# Tuning a minibinder against a MarR family regulator

The target is a MarR family winged helix-turn-helix transcriptional regulator from Pallidibacillus. Its binding site spans strands, neighbouring loops and parts of helices, which a 64-residue minibinder meets with its first and third helices.

Target sequence: MKINDNLINVYKKMVCTTHSIQEAIKQLISKYKMNYNEFSVLELLYQEGAQPIQKVGKKVLITSSSITYVVDKLEKNGYLERTPCKEDRRVMFVQITNSGTQLMDEIYPQYVEKMKRIFADCRETEMDGLVKILTKVENNAN

Starting binder: MKYSREEIEFTADQLERAYKNFLYVLKVFGVSPEEAASEGAESLVRIAYENVRYYLEKLLRMLQ

A model of the two together, with the target as the first chain:
């Protein structure tokens, strides 16, 4: 209840905060008939560009079976395309299409505005400090 | 009529990202820029080229 209780409460706050932010994102993207995992994959490709499917799955923290299903659905809807890597055809690259790019051009400004509102009462120095704390915790947990 | 500075900067940032992605895709698939613009280019190469063109044209319209 001393230091140990505070550590567990910090952890629980992180979980609750993440859930609340995800719910806000789900509300935003619901009118585009897209779930959170589909948005996460599409947003990653929108910002970072073409990359192997397995790398995408690791970055958005979803399982191998879930990443395959998400990629299949996004490709079926015309928002991404996959191609075997020339050097190793077992490696599949994925890339956002022009249709997916245009969709994300509509969504992403709204996503940024929502994130600005969520963090509106936080000073830049507080956010920098939070990132430093979370980085230390993440390193120790790996 | 007019676009905000923030909207123009966002589009310019996206053009830069699209261009970097295009160069990366050319490298991965071993394709010259001339081949990338051709009708026979790999779909991912062709898509990367189209995304660059899309943002370039968008930015040029915003600056007029």
């Amino acid at each position: 209840m001393k230091i140990n209780d505070n550590l567990i409460n910090v952890y629980k706050k992180m979980v609750c905060t993440t859930h609340s932010i995800q719910e806000a994102i789900k509300q935003l993207i619901s009118k585009y008939k897209m779930n959170y995992n589909e948005f996460s994959v599409l947003e990653l490709l929108y910002q970072e560009g073409a990359q192997p499917i397995q790398k995408v799955g690791k970055k958005v923290l979803i399982t191998s079976s879930s990443i395959t299903y998400v990629v299949d659905k996004l490709e079926k809807n015309g928002y991404l395309e996959r191609t075997p890597c020339k050097e190793d055809r077992r490696v599949m690259f994925v890339q956002i299409t022009n249709s997916g790019t245009q969709l994300m051009d509509e969504i992403y400004p709204q996503y940024v505005e929502k994130m600005k509102r969520i963090f509106a009462d936080c000073r830049e120095t507080e956010m920098d400090g939070l990132v430093k704390i979370l980085t230390k915790v993440e390193n120790n947990a790996n | 009529m007019k676009y905000s500075r923030e909207e123009i900067e966002f589009t310019a940032d996206q053009l830069e990202r699209a261009y970097k992605n295009f160069l990366y895709v050319l490298k991965v698939f071993g394709v010259s820029p001339e081949e990338a613009a051709s009708e026979g280019a790999e779909s991912l190469v062709r898509i990367a080229y189209e995304n660059v063109r899309y943002y370039l044209e968008k930015l040029l319209r915003m600056l007029q």

All structures and binding effects here are computed, not measured, and may be mistaken. Each round mutates the current lead, the best binder so far.

## Round 1: F10I, L44W, A48E

In binder helix 1, Phe10 rests against target Tyr108. In helix 3, Leu44 contacts target Thr83, Phe93 and Gln95, while Ala48 grazes Gln95. With all three mutated, predicted binding drops sharply. No reliable pose emerges, and the mutations cannot be judged separately.

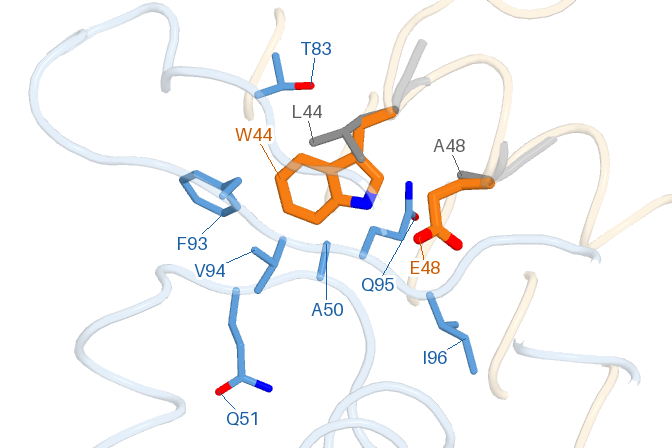
L44W and A48E overlaid on the earlier pose near target Thr83, Phe93 and Gln95, with old side chains gray, new ones orange and target residues blue. Here and below, any dashes link polar atoms that lie close in one sampled model; the discussion ignores those that don't recur across predictions.

## Round 2: R17K, Y54F, K58S

Binder Arg17 hydrogen-bonds to target Gln47, while binder Tyr54 and Lys58 hold target Asp105 by a hydrogen bond and a salt bridge. Set against the current lead, the variant is a far weaker predicted binder. Its placement is uncertain. Removing partners of the acidic Asp105 may contribute, though R17K could also matter.

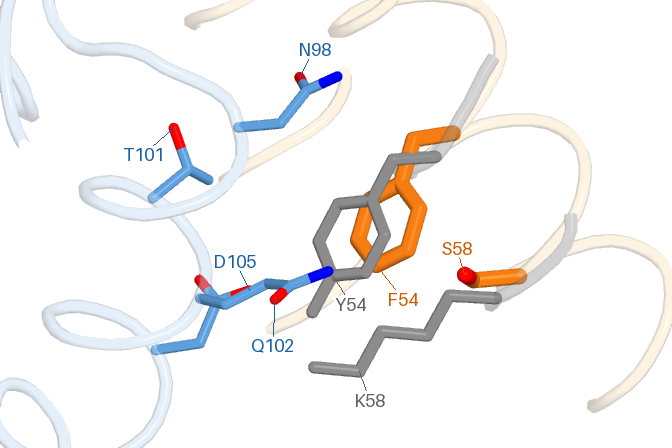
Y54F and K58S beside target Thr101, Gln102 and Asp105.

## Round 3: Y24F

Binder Tyr24, in helix 1, lies against target Phe93. Should Y24F be made, recognition is expected to continue essentially unaltered. Phenylalanine keeps the ring contact, suggesting that the hydroxyl adds little. The lead retains tyrosine.

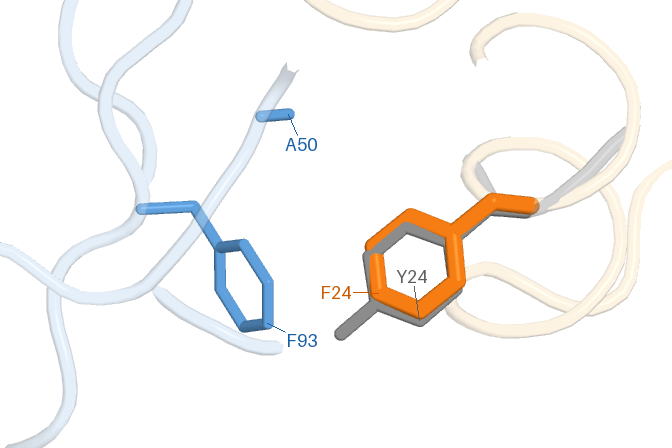
Y24F beside target Ala50 and Phe93.

## Round 4: I47Y

Binder Ile47, in helix 3, sits among target Glu81, Gln95 and Thr97. The modelled grip of the I47Y variant loosens greatly. No convincing complex forms, perhaps because a large ring cannot fit here.

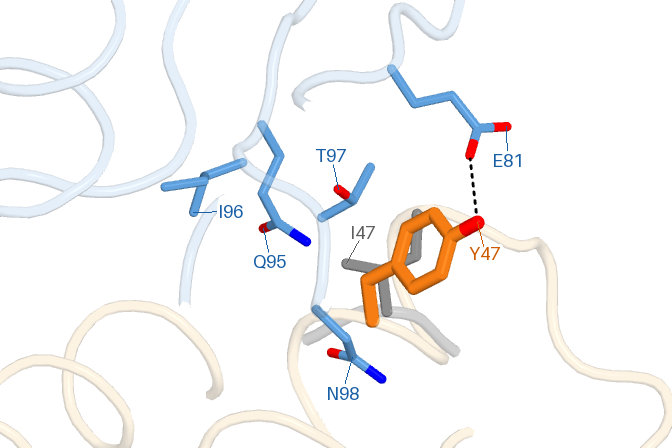
I47Y among target Glu81, Gln95 and Thr97.

## Round 5: L44I

Binder Leu44 touches target Thr83, Phe93 and Gln95, and its backbone hydrogen-bonds to Gln95. With L44I, predicted binding rises, and the variant becomes the current lead. Isoleucine keeps the Thr83 and Gln95 contacts. Its branching may fit the strands better, but no new contact explains the gain.

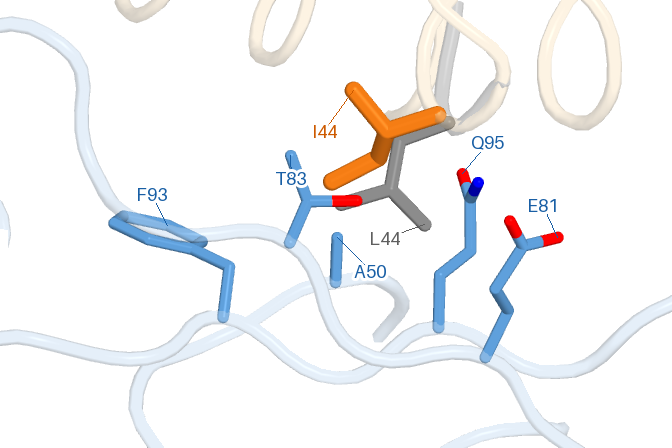
L44I facing target Thr83, Phe93 and Gln95.

## Round 6: I47T

Binder Ile47 offers only hydrocarbon to target Glu81, Gln95 and Thr97. The I47T variant is predicted to bind about as well as the lead, which stands. Threonine hydrogen-bonds to target Glu81, as does the binder's Ile44 backbone, while binder Phe29 leaves target Cys85. The new bonds may merely offset lost packing.

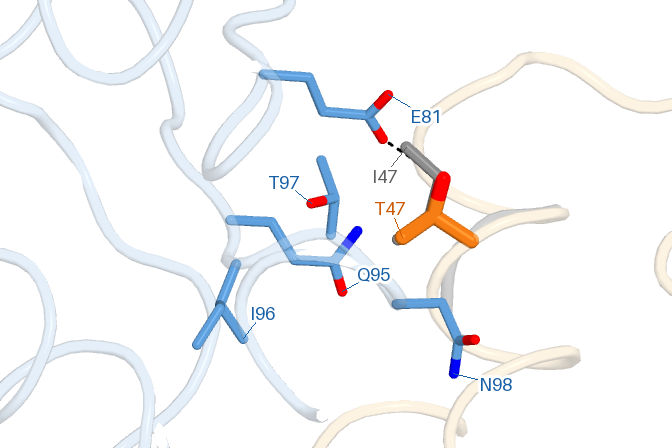
I47T near target Glu81, Gln95 and Thr97.

## Round 7: F10W, R17A, Y24Q

Along binder helix 1, Phe10, Arg17 and Tyr24 meet target Tyr108, Gln47 and Phe93, respectively. Should all three change, predicted recognition deteriorates severely. No dependable pose remains to separate the effects of a larger ring, lost hydrogen bonds and a removed ring.

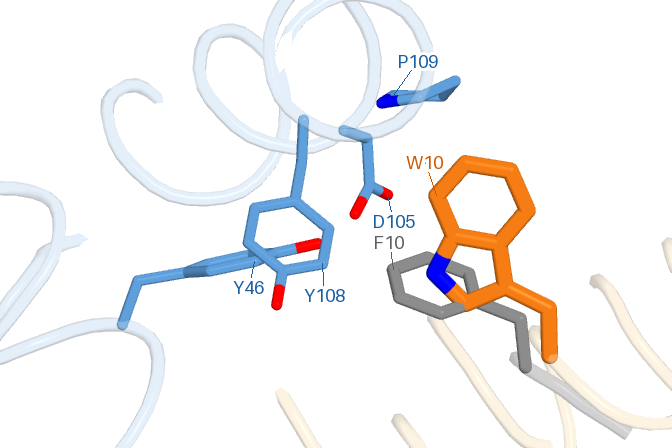
F10W near target Tyr46, Tyr108 and Pro109.

## Round 8: N21H, Y55F, K58D

Binder Asn21 hydrogen-bonds to target Gln95 and the Ala50 backbone; binder Tyr55 and Lys58 engage target Asp105. The variant's computed grip loosens drastically, leaving its position unresolved. Dropping a hydroxyl and placing negative charge near Asp105 are plausible costs, although neither is tested alone.

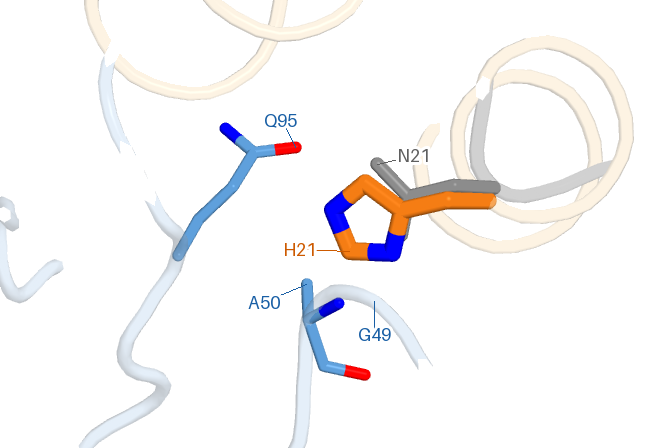
N21H overlaid on the earlier pose near target Gly49, Ala50 and Gln95.

## Round 9: F10L, N21D, Y24A

Binder Phe10 and Tyr24 meet the target's Tyr108 and Phe93 rings, and between them Asn21 lies against target Gly49. With these mutations, binding falls steeply, per the model. Contacts cannot be assigned, but losing both binder rings and an amide donor may undermine helix 1's attachment.

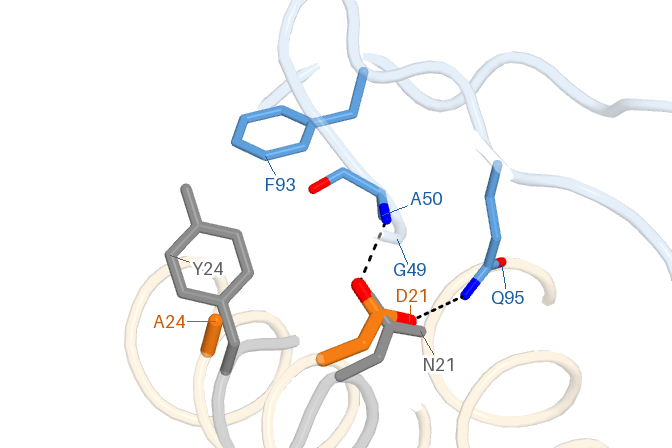
N21D and Y24A near target Gly49, Ala50, Phe93 and Gln95.

## Round 10: Q14L

Binder Gln14, in helix 1, leans on target Tyr46. The Q14L variant is a weaker predicted binder than the lead. Leucine keeps that contact, and binder Phe29 gains a backbone hydrogen bond to target Lys86, but binder Arg17 loses its bond to the target's Gln47 backbone. This corner seems to prefer a polar side chain.

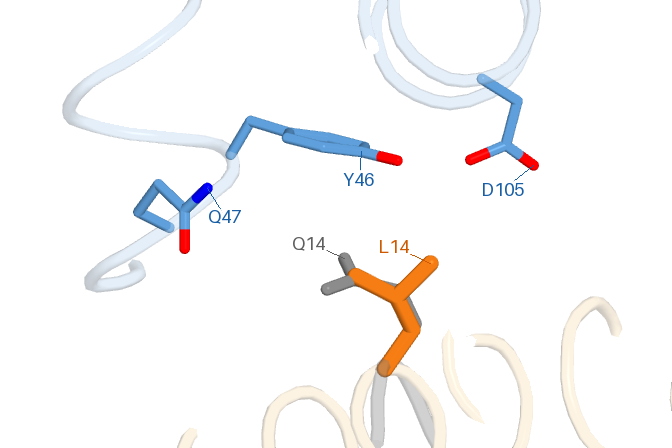
Q14L beside target Tyr46 and Gln47.

## Round 11: F22L

Binder Phe22, in helix 1, has no lasting target contact. Should F22L be made, modelled recognition stays much the same, and the lead is kept. Leucine also makes no steady contact, which probably explains the tolerance.

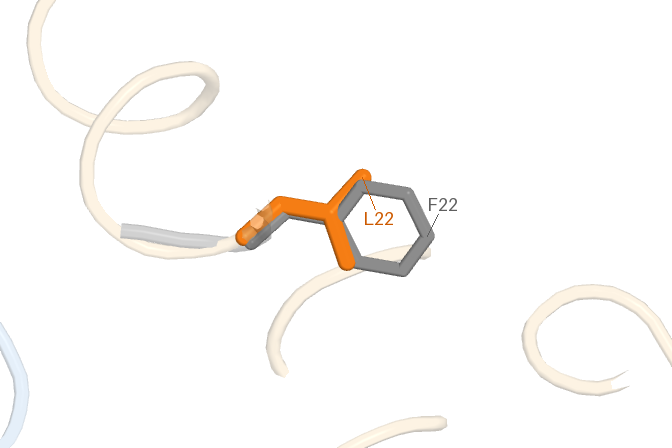
F22L, with no target residue close enough to draw.

## Round 12: N21Q, Y24F, I44H

Binder Asn21 bonds to target Ala50 and Gln95, Tyr24 meets target Phe93, and Ile44 covers target Thr83 and Gln95. The variant's predicted grip loosens greatly. In the binder, Gln21 loses asparagine's hydrogen bonds, His44 no longer lies against target Gln95, and Arg17 releases the target's Gln47 backbone. Since Y24F alone is neutral, suspicion falls on the longer amide, the polar histidine, or both.

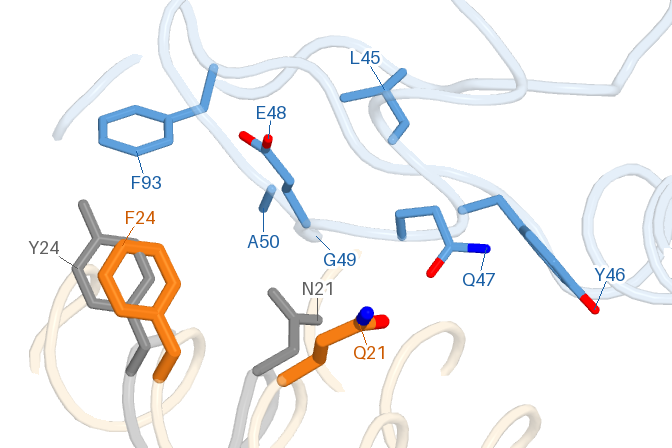
N21Q and Y24F near target Gly49, Ala50 and Phe93.

## Round 13: Q14R, V28R, I47T

Binder Gln14 touches target Tyr46, Val28 touches target Phe93, and Ile47 adjoins target Glu81. With all three mutated, predicted binding rises, and they enter the lead together.

Binder Arg14 hydrogen-bonds to target Tyr46 and Gln47. Arg28 forms a salt bridge with target Glu87 while still touching Phe93, and Thr47 bonds to target Glu81, although binder Asn51 loses its bond to target Thr101. Arginine's long stem and charged tip may help by combining packing with polar bonds, but no single mutation can be credited.

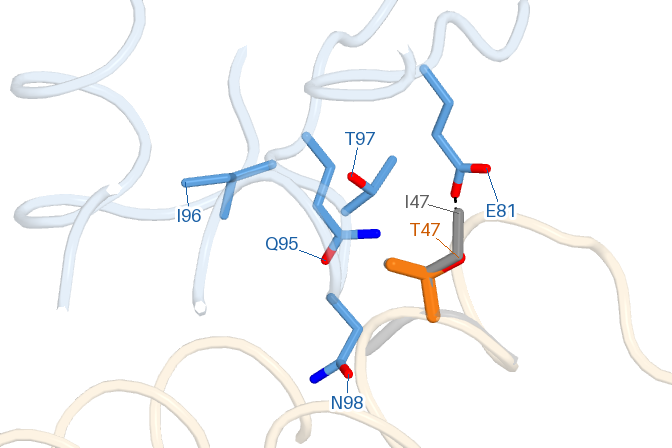
I47T beside target Glu81, Gln95 and Thr97.

## Round 14: Y55M

Binder Tyr55, in helix 3, rests on target Thr101 and Asp105 and hydrogen-bonds to the latter. The Y55M variant is a far weaker predicted binder than the lead. Methionine makes no steady contact, suggesting that the site needs the ring, its hydroxyl, or both.

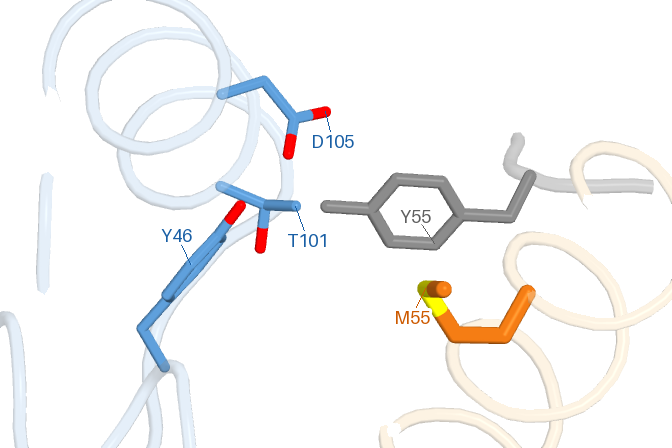
Y55M near target Tyr46, Thr101 and Asp105.

## Round 15: R28L

Binder Arg28, in helix 1, pairs with target Glu87 and touches Phe93. Should R28L be made, recognition is expected to hold steady, so arginine stays. Leucine keeps the Phe93 contact without the salt bridge, implying that the charge pair is dispensable.

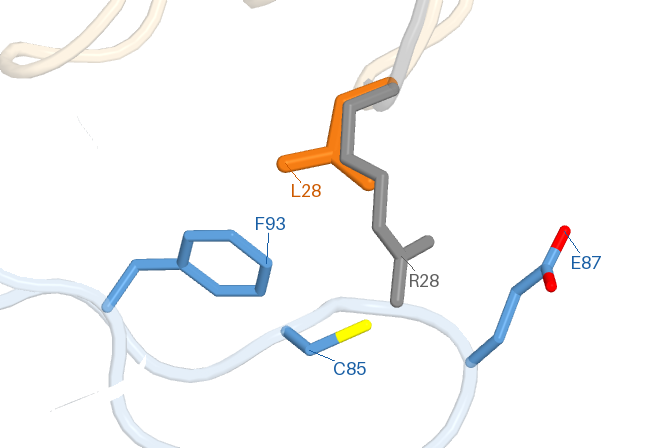
R28L near target Cys85, Glu87 and Phe93.

## Round 16: I44F

In the current lead, Ile44 contacts target Thr83, Phe93 and Gln95. The modelled grip of the I44F variant tightens, and it takes the lead. Phenylalanine additionally reaches target Ala50, Glu81, Arg82 and Val94, and its backbone bonds to Glu81 as well as Gln95. A broad nonpolar ring probably covers these strands more fully.

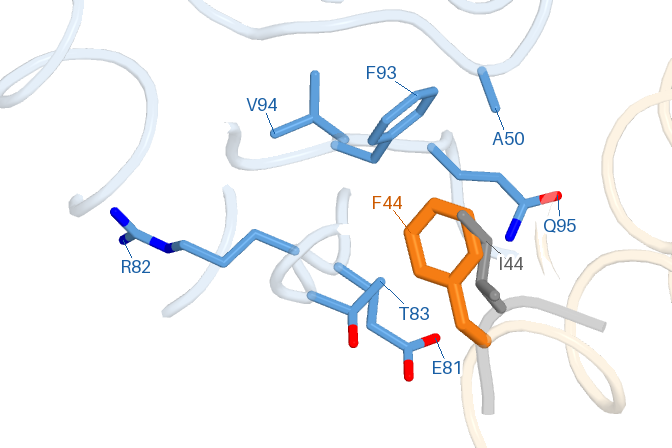
I44F against target Glu81, Thr83, Phe93 and Gln95.

## Round 17: F10I, V25D, Y54R

Binder Phe10 meets target Tyr108, Val25 skims target Ala50 and Gln95, and Tyr54 spans target Asn98, Thr101, Gln102 and Asp105. With these mutations, predicted binding drops sharply. No trustworthy pose results; lost aromatic packing and a partly buried aspartate are possible causes.

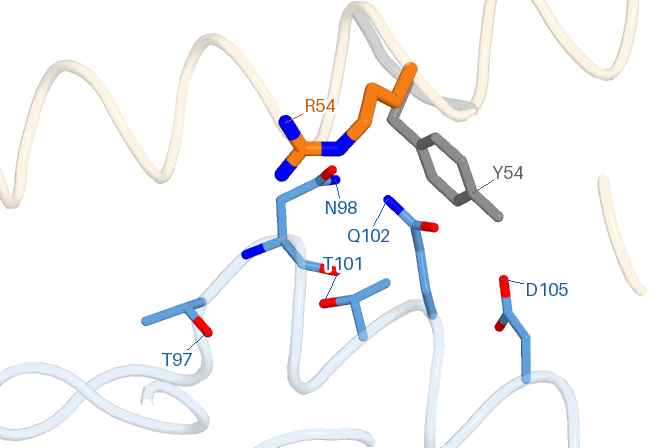
Y54R overlaid on the earlier pose near target Asn98, Thr101, Gln102 and Asp105.

## Round 18: F44M

Binder Phe44 spreads across the target's strands and reaches its Ala50. The F44M variant is a weaker predicted binder than the lead. Methionine loses target Ala50, Arg82 and Val94, along with the backbone bond to Glu81. Shape therefore seems to matter beyond hydrophobicity alone.

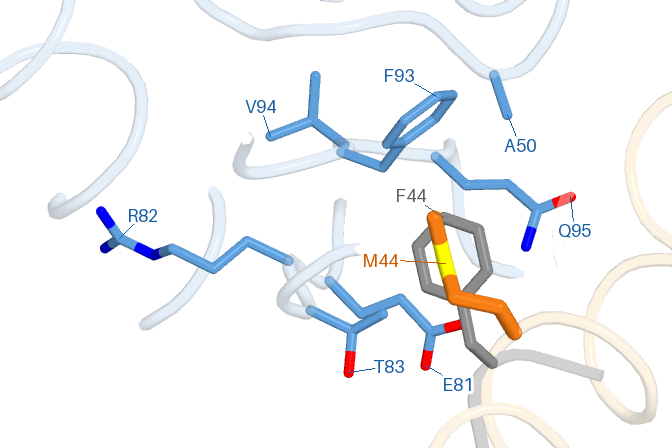
F44M near target Ala50, Arg82, Phe93 and Val94.

## Round 19: F29Q

Binder Phe29, in helix 1, rests on target Thr83. The computed grip of the F29Q variant neither tightens nor loosens appreciably, and the lead stands. Glutamine only brushes target Thr83 through Lys86, so the ring's contact appears to contribute little.

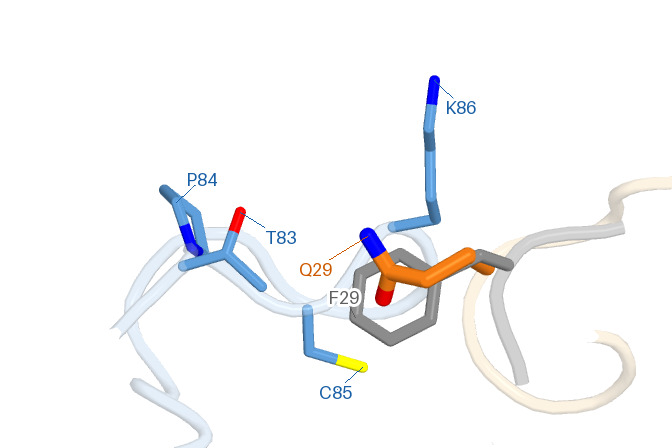
F29Q near target Thr83, Pro84, Cys85 and Lys86.

## The resulting design

The best design, from round 16, carries Q14R, V28R, L44F and I47T relative to the start and is predicted to bind far better.

Final binder: MKYSREEIEFTADRLERAYKNFLYVLKRFGVSPEEAASEGAESFVRTAYENVRYYLEKLLRMLQ

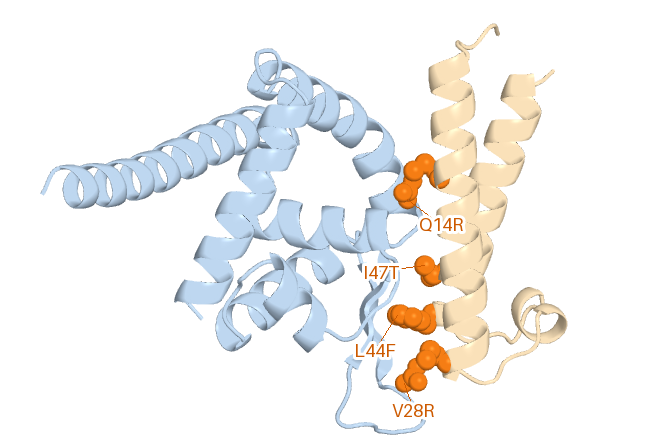
The final complex, with the target pale blue, the binder pale orange and side chains that differ from the start as orange spheres.

## What the target asks of a binder

On binder helix 3, the predictions favor phenylalanine at 44 to cover the target's strands, and compact threonine or isoleucine at 47. They favor tyrosine at 55, which engages target Asp105 alongside binder Tyr54 and Lys58. Binder Ser43 and Asn51 also supply hydrogen bonds but remain untested.

On helix 1, the favored design has arginines at 14 and 17 for target Tyr46 and Gln47, a short amide at 21 for target Ala50 and Gln95, and rings at 10 and 24 for target Tyr108 and Phe93. Most of that evidence comes from combined mutations. Binder positions 22, 28 and 29 tolerate the substitutions tried.

The predictions argue against a bulky ring at 47, leucine at 14, methionine in place of the rings at 44 or 55, and combinations that strip target Asp105 of its partners.